The target is a RelE/StbE family addiction module toxin from Leptotrichia wadei.

Target sequence: MKYKVIIREKAEKQLNKLDNSIKLKIMRYIKQNLNETDNPKKFGKALRYNLKGFWRYQVENYRIIAKIEESELFILVVQINKRDKIYI

Starting nanobody, numbered sequentially along the chain: QVQLQESGGGLVQAGGSLRLSCAVSGSDSTPQLMGWYRQAPGKQREFVASISSGGSTDYRDSVKGRFTISRDNAKNTVYLQMNSLKPEDTAVYYCNAFAIDRGTGRTLVEYWGQGTQVTVSS

The two are predicted to dock like this:
């Protein structure tokens, strides 16, 4: 079973503001490691407390915050921002 | 379906100029990032230049000051102006795009063109 990555509107806006080099690295990370994966948790870390139910993935100083929808086989990317600036 | 079509390659003498074009068709929106890569025989494909949907640019160090990437949003076309060409610029040049595809419910897709040959003779 393969998951499909969906980029939510907020995450798209955050991505569009990034410098080209980091934008490219993040988009390639998502394509290579998350899209069509059969194990969406492999490279991620489950978040706790006020972010329980979300997963994060790291690319340099940035975090990709996602929700894994196991019944639909989606990885919903909800935020992309620097490690010290996460807003839900 | 999104398609990238390169043009403008050819044979040129060292010190000369070429302008490559990459026309984007089949897309409802501007790709988040477009760029040019090149590959010489027996070598790995390498980054040349990129341009974002907002117009920000980035270049490989060895082409800075000689190459200029630009875009025409009305024509949905990206250009690479290559000046002061050197024999080491000889390669197949590929257009690349990353887009969030509205037709698939906002999936991230990477597109490649077929490539255009640039040959710089000494």
């Amino acid at each position: 079973m393969k998951y499909k990555v969906i980029i939510r509107e907020k995450a798209e806006k955050q991505l569009n503001k990034l410098d080209n080099s980091i934008k490219l690295k993040i988009m390639r990370y998502i394509k290579q490691n998350l899209n069509e994966t059969d194990n969406p948790k492999k490279f991620g870390k489950a978040l706790r407390y006020n972010l329980k139910g979300f997963w994060r993935y790291q690319v340099e100083n940035y975090r990709i915050i996602a929700k894994i929808e196991e019944s639909e086989l989606f990885i919903l990317v909800v935020q992309i921002n620097k490690r010290d600036k996460i807003y839900i | 379906q999104v398609q990238l079509q390169e043009s403008g390659g050819g044979l040129v003498q060292a010190g000369g100029s070429l302008r490559l074009s990459c026309a984007v068709s089949g897309s409802d929106s501007t790709p988040q990032l477009m760029g040019w890569y090149r590959q010489a025989p027996g070598k790995q494909r390498e980054f040349v230049a990129s341009i974002s949907s907002g117009g920000s640019t980035d270049y490989r160090d060895s082409v800075k000051g000689r190459f200029t990437i630009s875009r025409d949003n009305a024509k949905n076309t990206v250009y690479l102006q290559m000046n002061s060409l050197k024999p080491e610029d000889t390669a197949v040049y590929y257009c690349n795009a990353f887009a969030i595809d509205r037709g698939t419910g906002r999936t991230l897709v990477e597109y490649w063109g077929q490539g255009t040959q640039v040959t710089v003779s000494s």

Every structure and every effect on binding described here is a computed prediction, not a measurement.

## Mutant 1: Q32I

What is the call on Q32I: keep, cut, or indifferent?

Prediction: Keep; binding improves. In the binder's CDR1, Gln32 makes a hydrogen bond to target Glu12. Isoleucine gives that up and rests against target Leu15, Asn16 and Met27. Covering this largely nonpolar patch is probably worth more than a hydrogen bond that water could also supply. Q32I is carried forward.

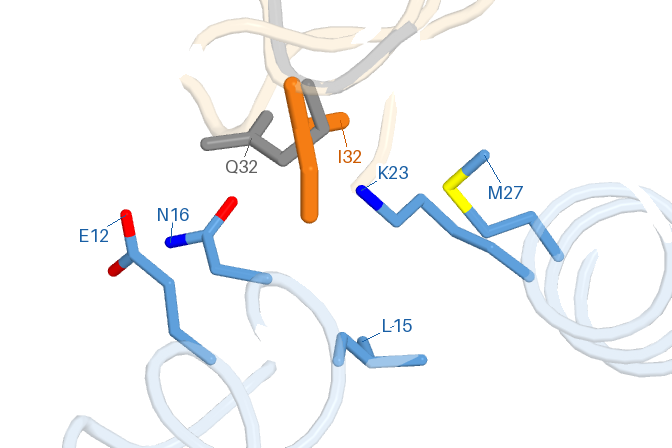
Q32I, with the old side chain in gray, the new one in orange, and target Glu12, Leu15, Asn16, Lys23 and Met27 in blue. These views use one predicted model apiece and draw its polar contacts as dashes; the description keeps to bonds found in a majority of the models.

## Mutant 2: S52V

Does S52V weaken or strengthen the binder's grip?

Prediction: It strengthens it. Ser52 in CDR2 only grazes target Asn20 and Lys23, whereas valine settles against both and against Leu24.

The binder also shifts. Its Leu33 leaves target Asn20, Lys23 and Leu24 for Arg28, framework Phe47 meets that same arginine, and framework Tyr37 gains a hydrogen bond to target Lys31. The benefit may come from valine's added nonpolar surface, the new seating, or both. The best design so far now carries Q32I and S52V.

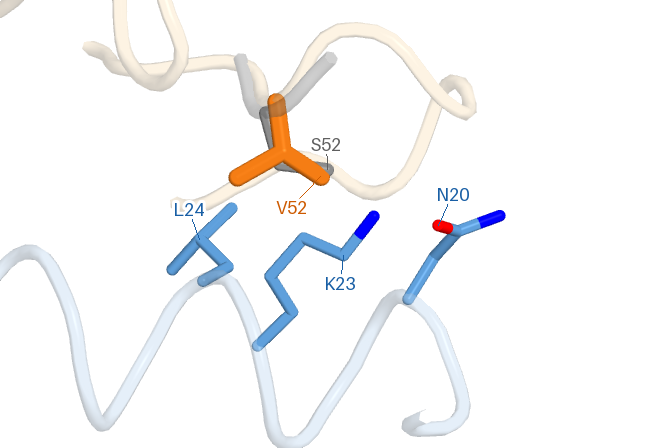
S52V beside target Asn20, Lys23 and Leu24, with the old binder laid onto the new pose.

## Mutant 3: R106W

After the R106W swap, does binding go down?

Prediction: Yes, it goes down sharply. Arg106 in CDR3 lies along target Ile7, Glu9 and Glu12, forms a salt bridge with Glu12, and bonds to the Ile7 backbone through both its own backbone and its side chain. Tryptophan retains the backbone pairing and packing at Ile7, but offers Glu12 only a neutral hydrogen bond. This acidic patch seems to prefer a flexible, positive side chain, and Arg106 stays.

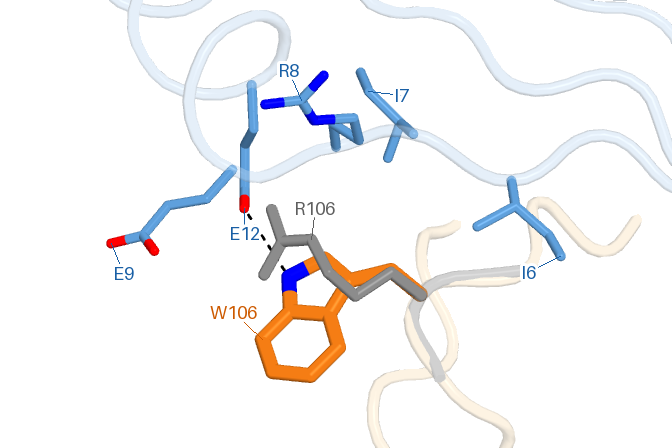
R106W beside the target stretch from Ile6 to Glu9, and Glu12.

## Mutant 4: L33D

Does binding get worse or better with L33D?

Prediction: Much worse, most likely. Leu33 in CDR1 leans on target Met27 and Arg28. Aspartate turns instead to target Lys31 and forms a salt bridge, while binder Tyr37, Phe47 and Phe98 lose their respective contacts with target Lys31, Arg28 and Met27. The new charge pair apparently cannot repay the disturbed packing along this helix, so the swap is dropped.

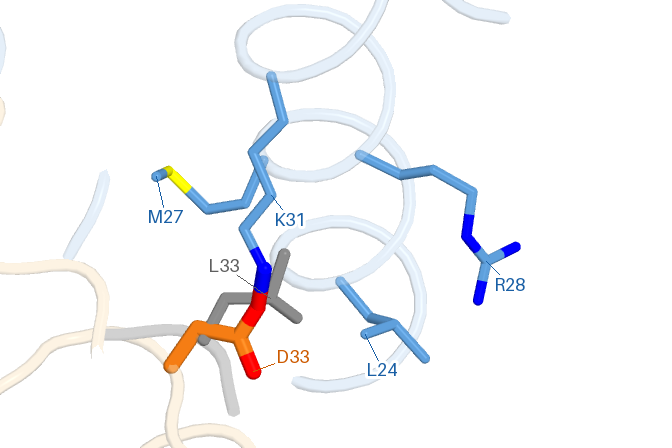
L33D among target Leu24, Met27, Arg28 and Lys31.

## Mutant 5: L108I

Should we expect L108I to boost binding?

Prediction: No, expect a steep decline. Leu108 in CDR3 pairs its backbone with target Val5 and nestles against Val5 and Ile7. Isoleucine does the same, so the local contacts do not explain the result. Farther off, target Lys31 loses its hydrogen bond with binder Tyr37 and its packing with Glu110. Branching closer to the backbone might nudge the fit. Leucine is retained.

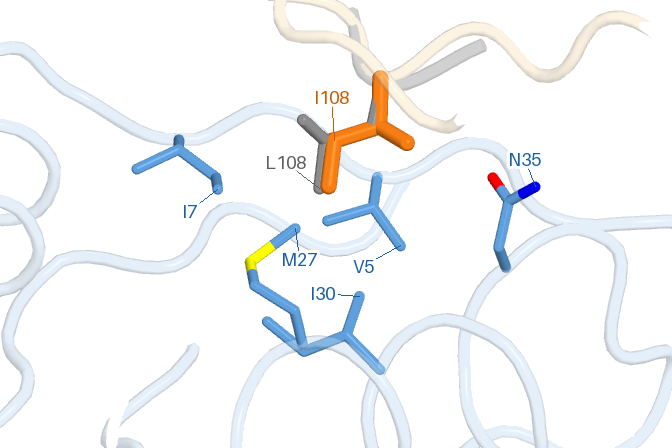
L108I with target Val5, Ile7, Met27, Ile30 and Asn35.

## Mutant 6: L33I and R106A

Keep, cut, or indifferent: what is the call on L33I with R106A?

Prediction: Cut; binding worsens greatly. In the best design so far, Leu33 touches target Met27 and Arg28, and Arg106 ties CDR3 to target Ile7 and Glu12. The mutant cannot be placed reliably on the target, so its contacts are unknown. Losing arginine's charge is a plausible cause, consistent with R106W, but the reshaped side chain at 33 may also contribute.

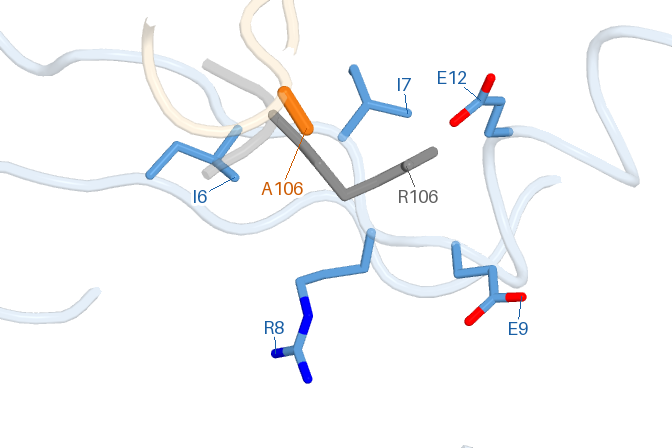
R106A with target Ile6, Ile7, Arg8, Glu9 and Glu12.

## Mutant 7: G54S

Would G54S loosen or tighten the hold on the target?

Prediction: It loosens it. Gly54 in CDR2 makes a backbone hydrogen bond to target Asn20. Serine preserves it and adds a side-chain bond to the same residue, so the contacts alone do not account for the loss. Glycine may allow a turn shape that other residues adopt only with strain, and it remains in place.

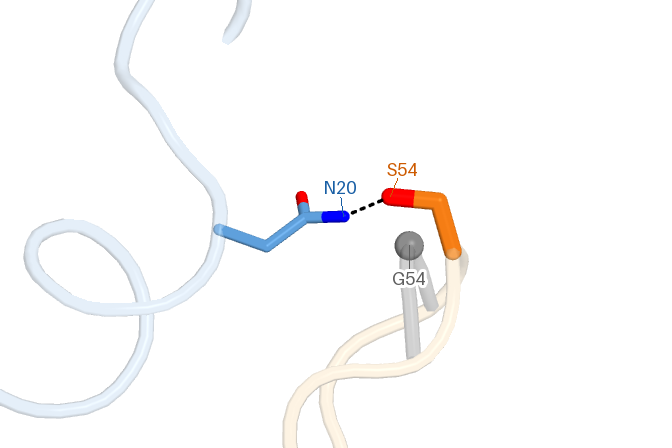
G54S next to target Asn20.

## Mutant 8: L108E

Does binding fall once L108E is made?

Prediction: Yes, it falls a long way. Binder Leu108 sits against the hydrophobic Val5 and Ile7 of the target's strand. With glutamate, no dependable bound arrangement emerges. A likely reason is the cost of stripping water from a charged group to press it against a greasy surface. The swap is discarded.

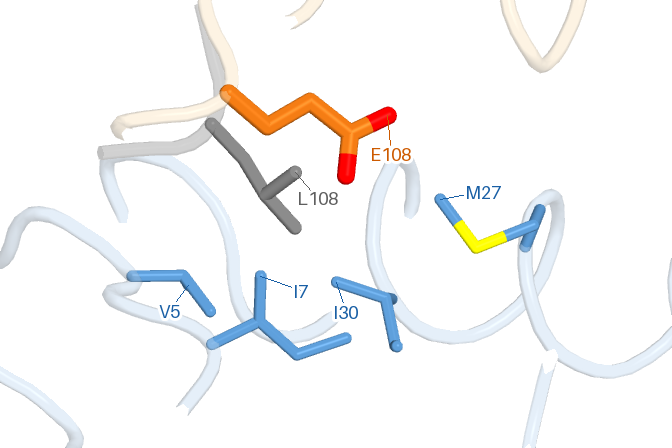
L108E laid onto the earlier design's pose, near target Val5, Ile7, Met27 and Ile30.

## Mutant 9: G54Y and R102S

Is binding better or worse with G54Y and R102S together?

Prediction: Far worse, in all likelihood. Tyrosine at binder position 54 loses glycine's backbone hydrogen bond to target Asn20 and merely brushes that residue. In CDR3, Arg102 forms a salt bridge with target Glu12, while the short serine finds no lasting partner. Each loop gives up a polar anchor, and this mutant cannot separate their costs. Neither swap is kept.

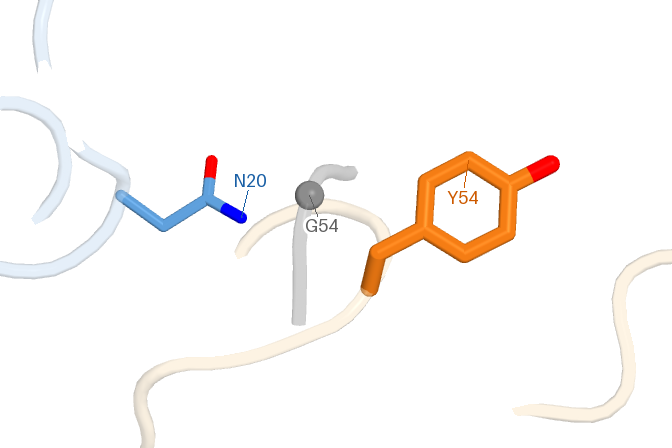
G54Y next to target Asn20.

## Mutant 10: N96R and T107S

Is a boost likely from N96R plus T107S?

Prediction: No, expect a large decline. Binder Asn96 lies just within reach of target Lys31, and Thr107 rests on target Lys4. The mutant's placement is too uncertain to read new contacts from. Arginine could crowd or repel Lys31, and serine lacks a methyl group that may help threonine pack, but neither explanation is isolated. Both original residues stay.

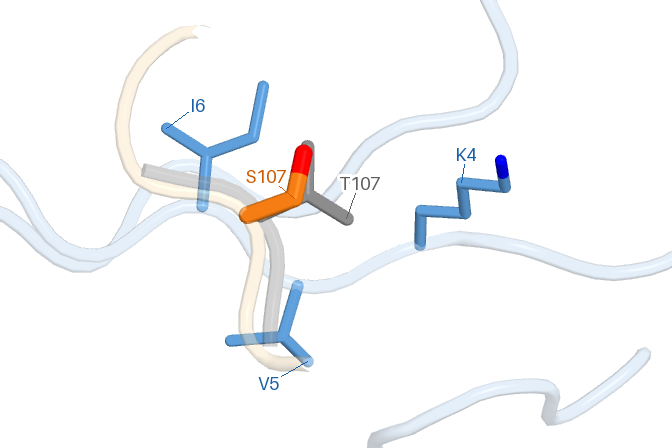
T107S with target Lys4, Val5 and Ile6.

## Mutant 11: T107D

How would you call T107D: keep, cut, or indifferent?

Prediction: Cut; binding worsens markedly. Like the binder's threonine, aspartate lies against target Lys4, and it even adds a salt bridge, so the contacts leave the decline unexplained. Threonine favors an extended backbone and may help its neighbors, Arg106 and Leu108, pair with the target's strand. Aspartate and serine are both less suited to that shape.

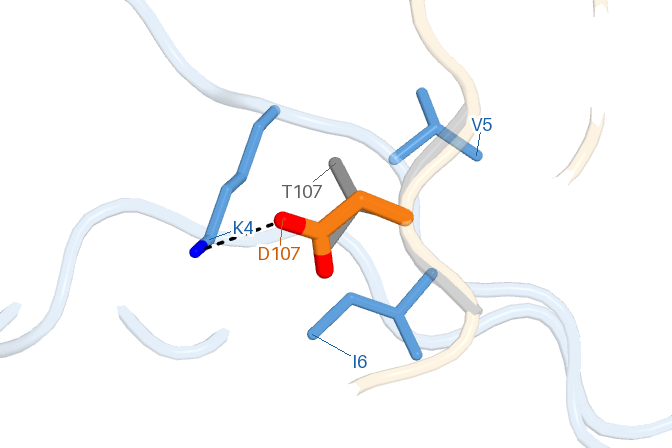
T107D with target Lys4, Val5 and Ile6.

## Mutant 12: S56K and F98L

Do S56K and F98L together weaken or strengthen the grip?

Prediction: They weaken it. Phe98 in CDR3 spreads its ring across target Met27, Ile30, Lys31 and Asn35, a surface the smaller leucine hardly reaches. In CDR2, Lys56 exchanges serine's hydrogen bond to the target's Ser21 backbone for packing against Ser21 and Leu24, and binder Ser53 gains a bond to target Lys23. Either the lost ring or the lost hydrogen bond could outweigh these gains. The pair is dropped.

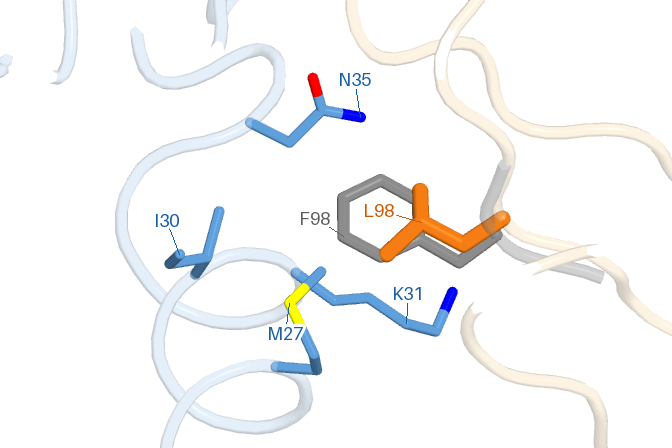
F98L facing target Met27, Ile30, Lys31 and Asn35.

## Mutant 13: R102Y and R106I

With R102Y and R106I in place, does binding go down?

Prediction: Yes, by a wide margin. Both binder arginines form salt bridges with target Glu12. Tyr102 substitutes a neutral hydrogen bond, and Ile106 preserves only the backbone pairing with target Ile7. The swaps cannot be judged separately here, but together they again suggest that Glu12 needs positive partners. The arginines remain.

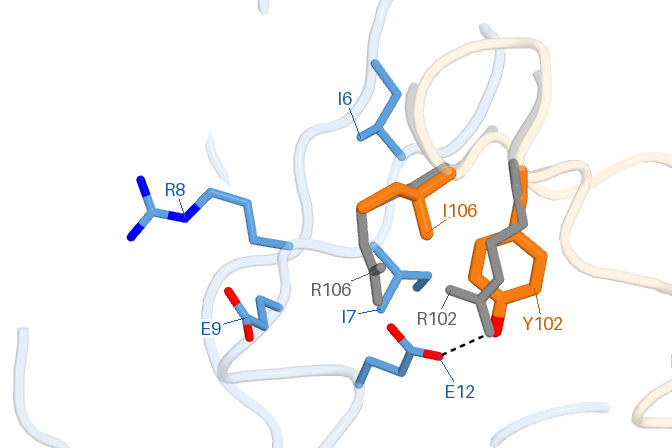
R106I and R102Y near target Ile6 through Glu9, and Glu12.

## Mutant 14: F98Y

Does F98Y make binding worse or better?

Prediction: Much worse, most likely. The added hydroxyl on binder residue 98 bonds to target Asn35, but the ring loses target Met27 and Ile30. Binder Leu33 and Glu110 also lose their packing against target Arg28 and Lys31, respectively. Accommodating the hydroxyl probably draws the ring off its hydrophobic seat. Phe98 stays.

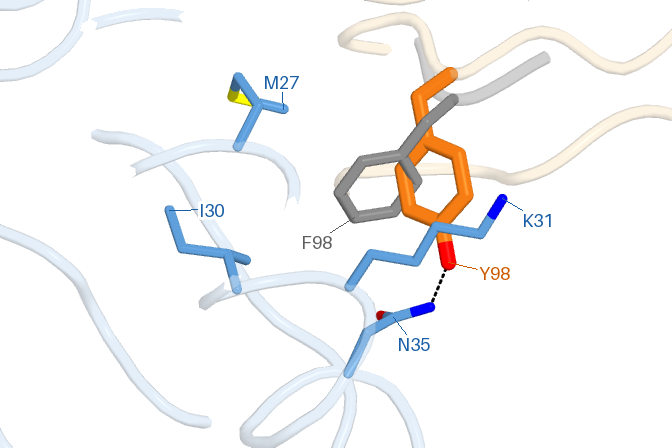
F98Y facing target Met27, Ile30, Lys31 and Asn35.

## Mutant 15: I100L and E110D

Should we expect a boost from I100L with E110D?

Prediction: No, expect essentially no change. In CDR3, Leu100 covers target Ile7 and Glu12 as isoleucine does. Asp110 preserves glutamate's salt bridge to target Lys31, trading packing there for a hydrogen bond to target Asn35. Meanwhile, binder Tyr37 loses its bond to Lys31, and Val52 parts from target Lys23. Gains and losses may cancel, and the best design so far is unchanged.

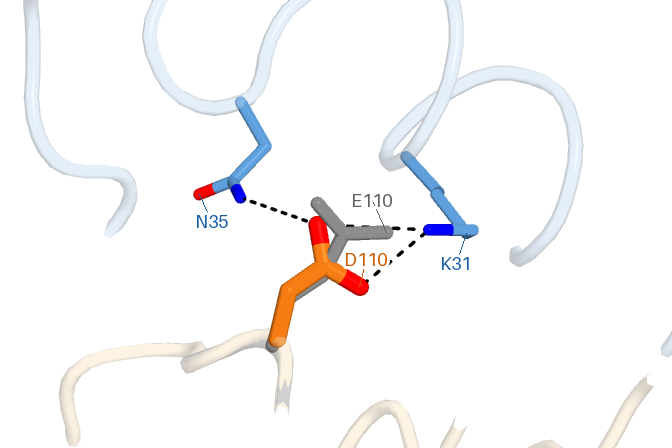
E110D beside target Lys31 and Asn35.

## Mutant 16: I51S

Is I51S a keep, a cut, or indifferent?

Prediction: Indifferent; binding is about level. Ile51 in CDR2 only skims target Leu24, and so does serine. Even a considerable change in chemistry seems to matter little when the side chain has so little to do with the target. The swap is not carried forward.

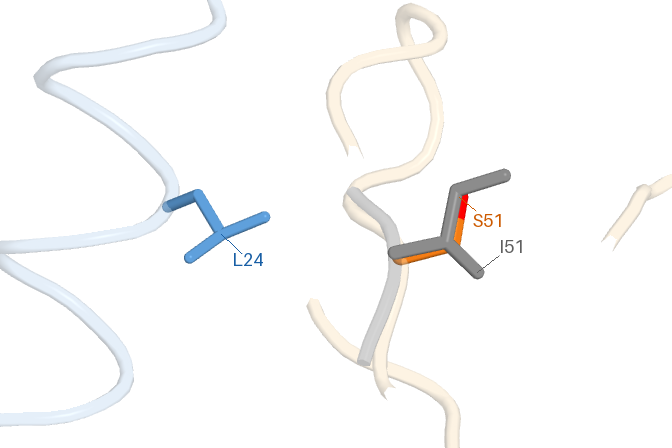
I51S near target Leu24.

## Mutant 17: R102A

Is the grip weaker or stronger after R102A?

Prediction: Weaker. Binder Arg102 reaches target Glu12 through a salt bridge, while alanine makes no stable contact. Because this swap comes alone, it suggests that Arg102 contributes even with Arg106 available to serve the same glutamate. Arginine is retained.

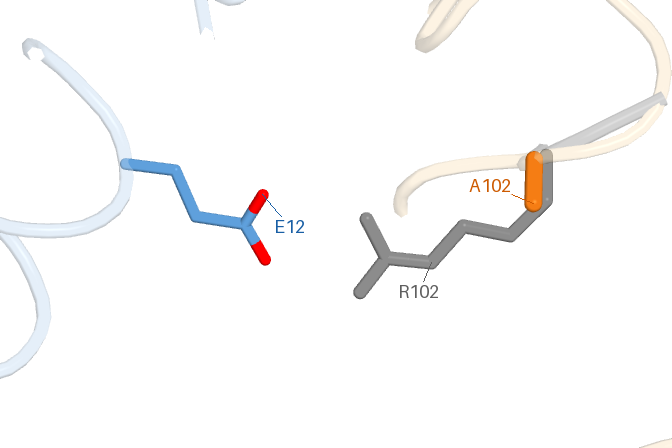
R102A near target Glu12.

## Mutant 18: S50G and E110D

After S50G and E110D, does binding go down?

Prediction: No, it goes up instead. Ser50 in CDR2 lightly brushes target Leu24 and Arg28, and glycine brushes only Leu24. Binder Asp110 again holds the salt bridge to target Lys31 and adds a hydrogen bond to Asn35. Binder Tyr37 again loses its bond to Lys31, and Val52 its contact with target Lys23.

Those changes also accompany the level result with I100L and E110D, so they do not explain the gain by themselves. Glycine may give CDR2 room to settle, but neither swap is tested alone. Both are carried forward.

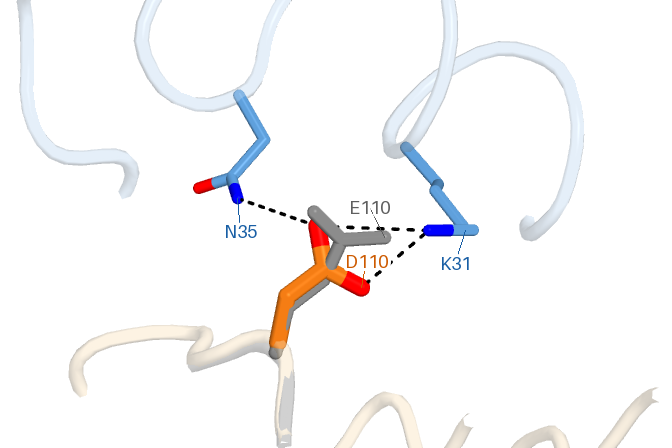
E110D with target Lys31 and Asn35.

## What the target wants

The best design overall carries Q32I, S50G, S52V and E110D. It is predicted to bind far better than the starting nanobody, and its interface is modelled with confidence.

Final sequence: QVQLQESGGGLVQAGGSLRLSCAVSGSDSTPILMGWYRQAPGKQREFVAGIVSGGSTDYRDSVKGRFTISRDNAKNTVYLQMNSLKPEDTAVYYCNAFAIDRGTGRTLVDYWGQGTQVTVSS

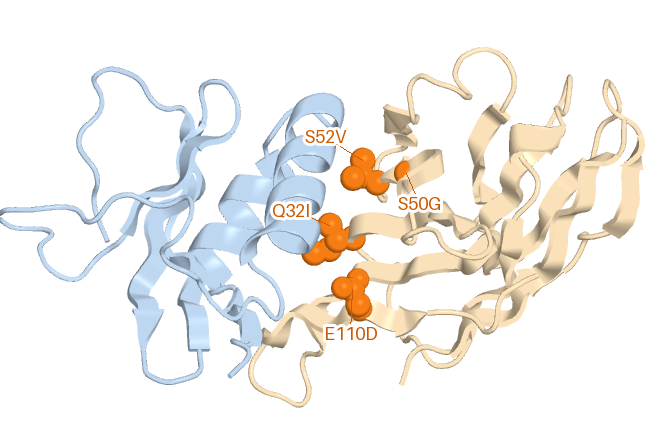
The final complex, with the target in pale blue, the binder in pale orange, and side chains that differ from the start as orange spheres.

The predictions favor nonpolar cover for the target helix running through Leu24, Met27 and Ile30. Binder Ile32, Leu33, Val52 and Phe98 provide it, and the gains traceable to single swaps come from replacing polar side chains at 32 and 52. Along the target's strand, they favor binder Arg106, Thr107 and Leu108, a stretch that pairs its backbone with target Val5 and Ile7, with an aliphatic residue at 100 also covering Ile7.

Around this packing, they favor complementary charge: arginines at binder 102 and 106 for target Glu12, and an acid at 110 for target Lys31. Binder Asp58 also pairs with target Arg28 in the final model, though no swap tests it. Glycine is preferred at binder 54, and at 50 in combination with Asp110.

The predictions disfavor acids at binder 33, 107 and 108, and the removal of either arginine. They also warn against assuming that close relatives are interchangeable, as L108I and F98Y show. An extra hydrogen bond or salt bridge is no assurance of better predicted binding, especially when it comes at the expense of hydrophobic packing.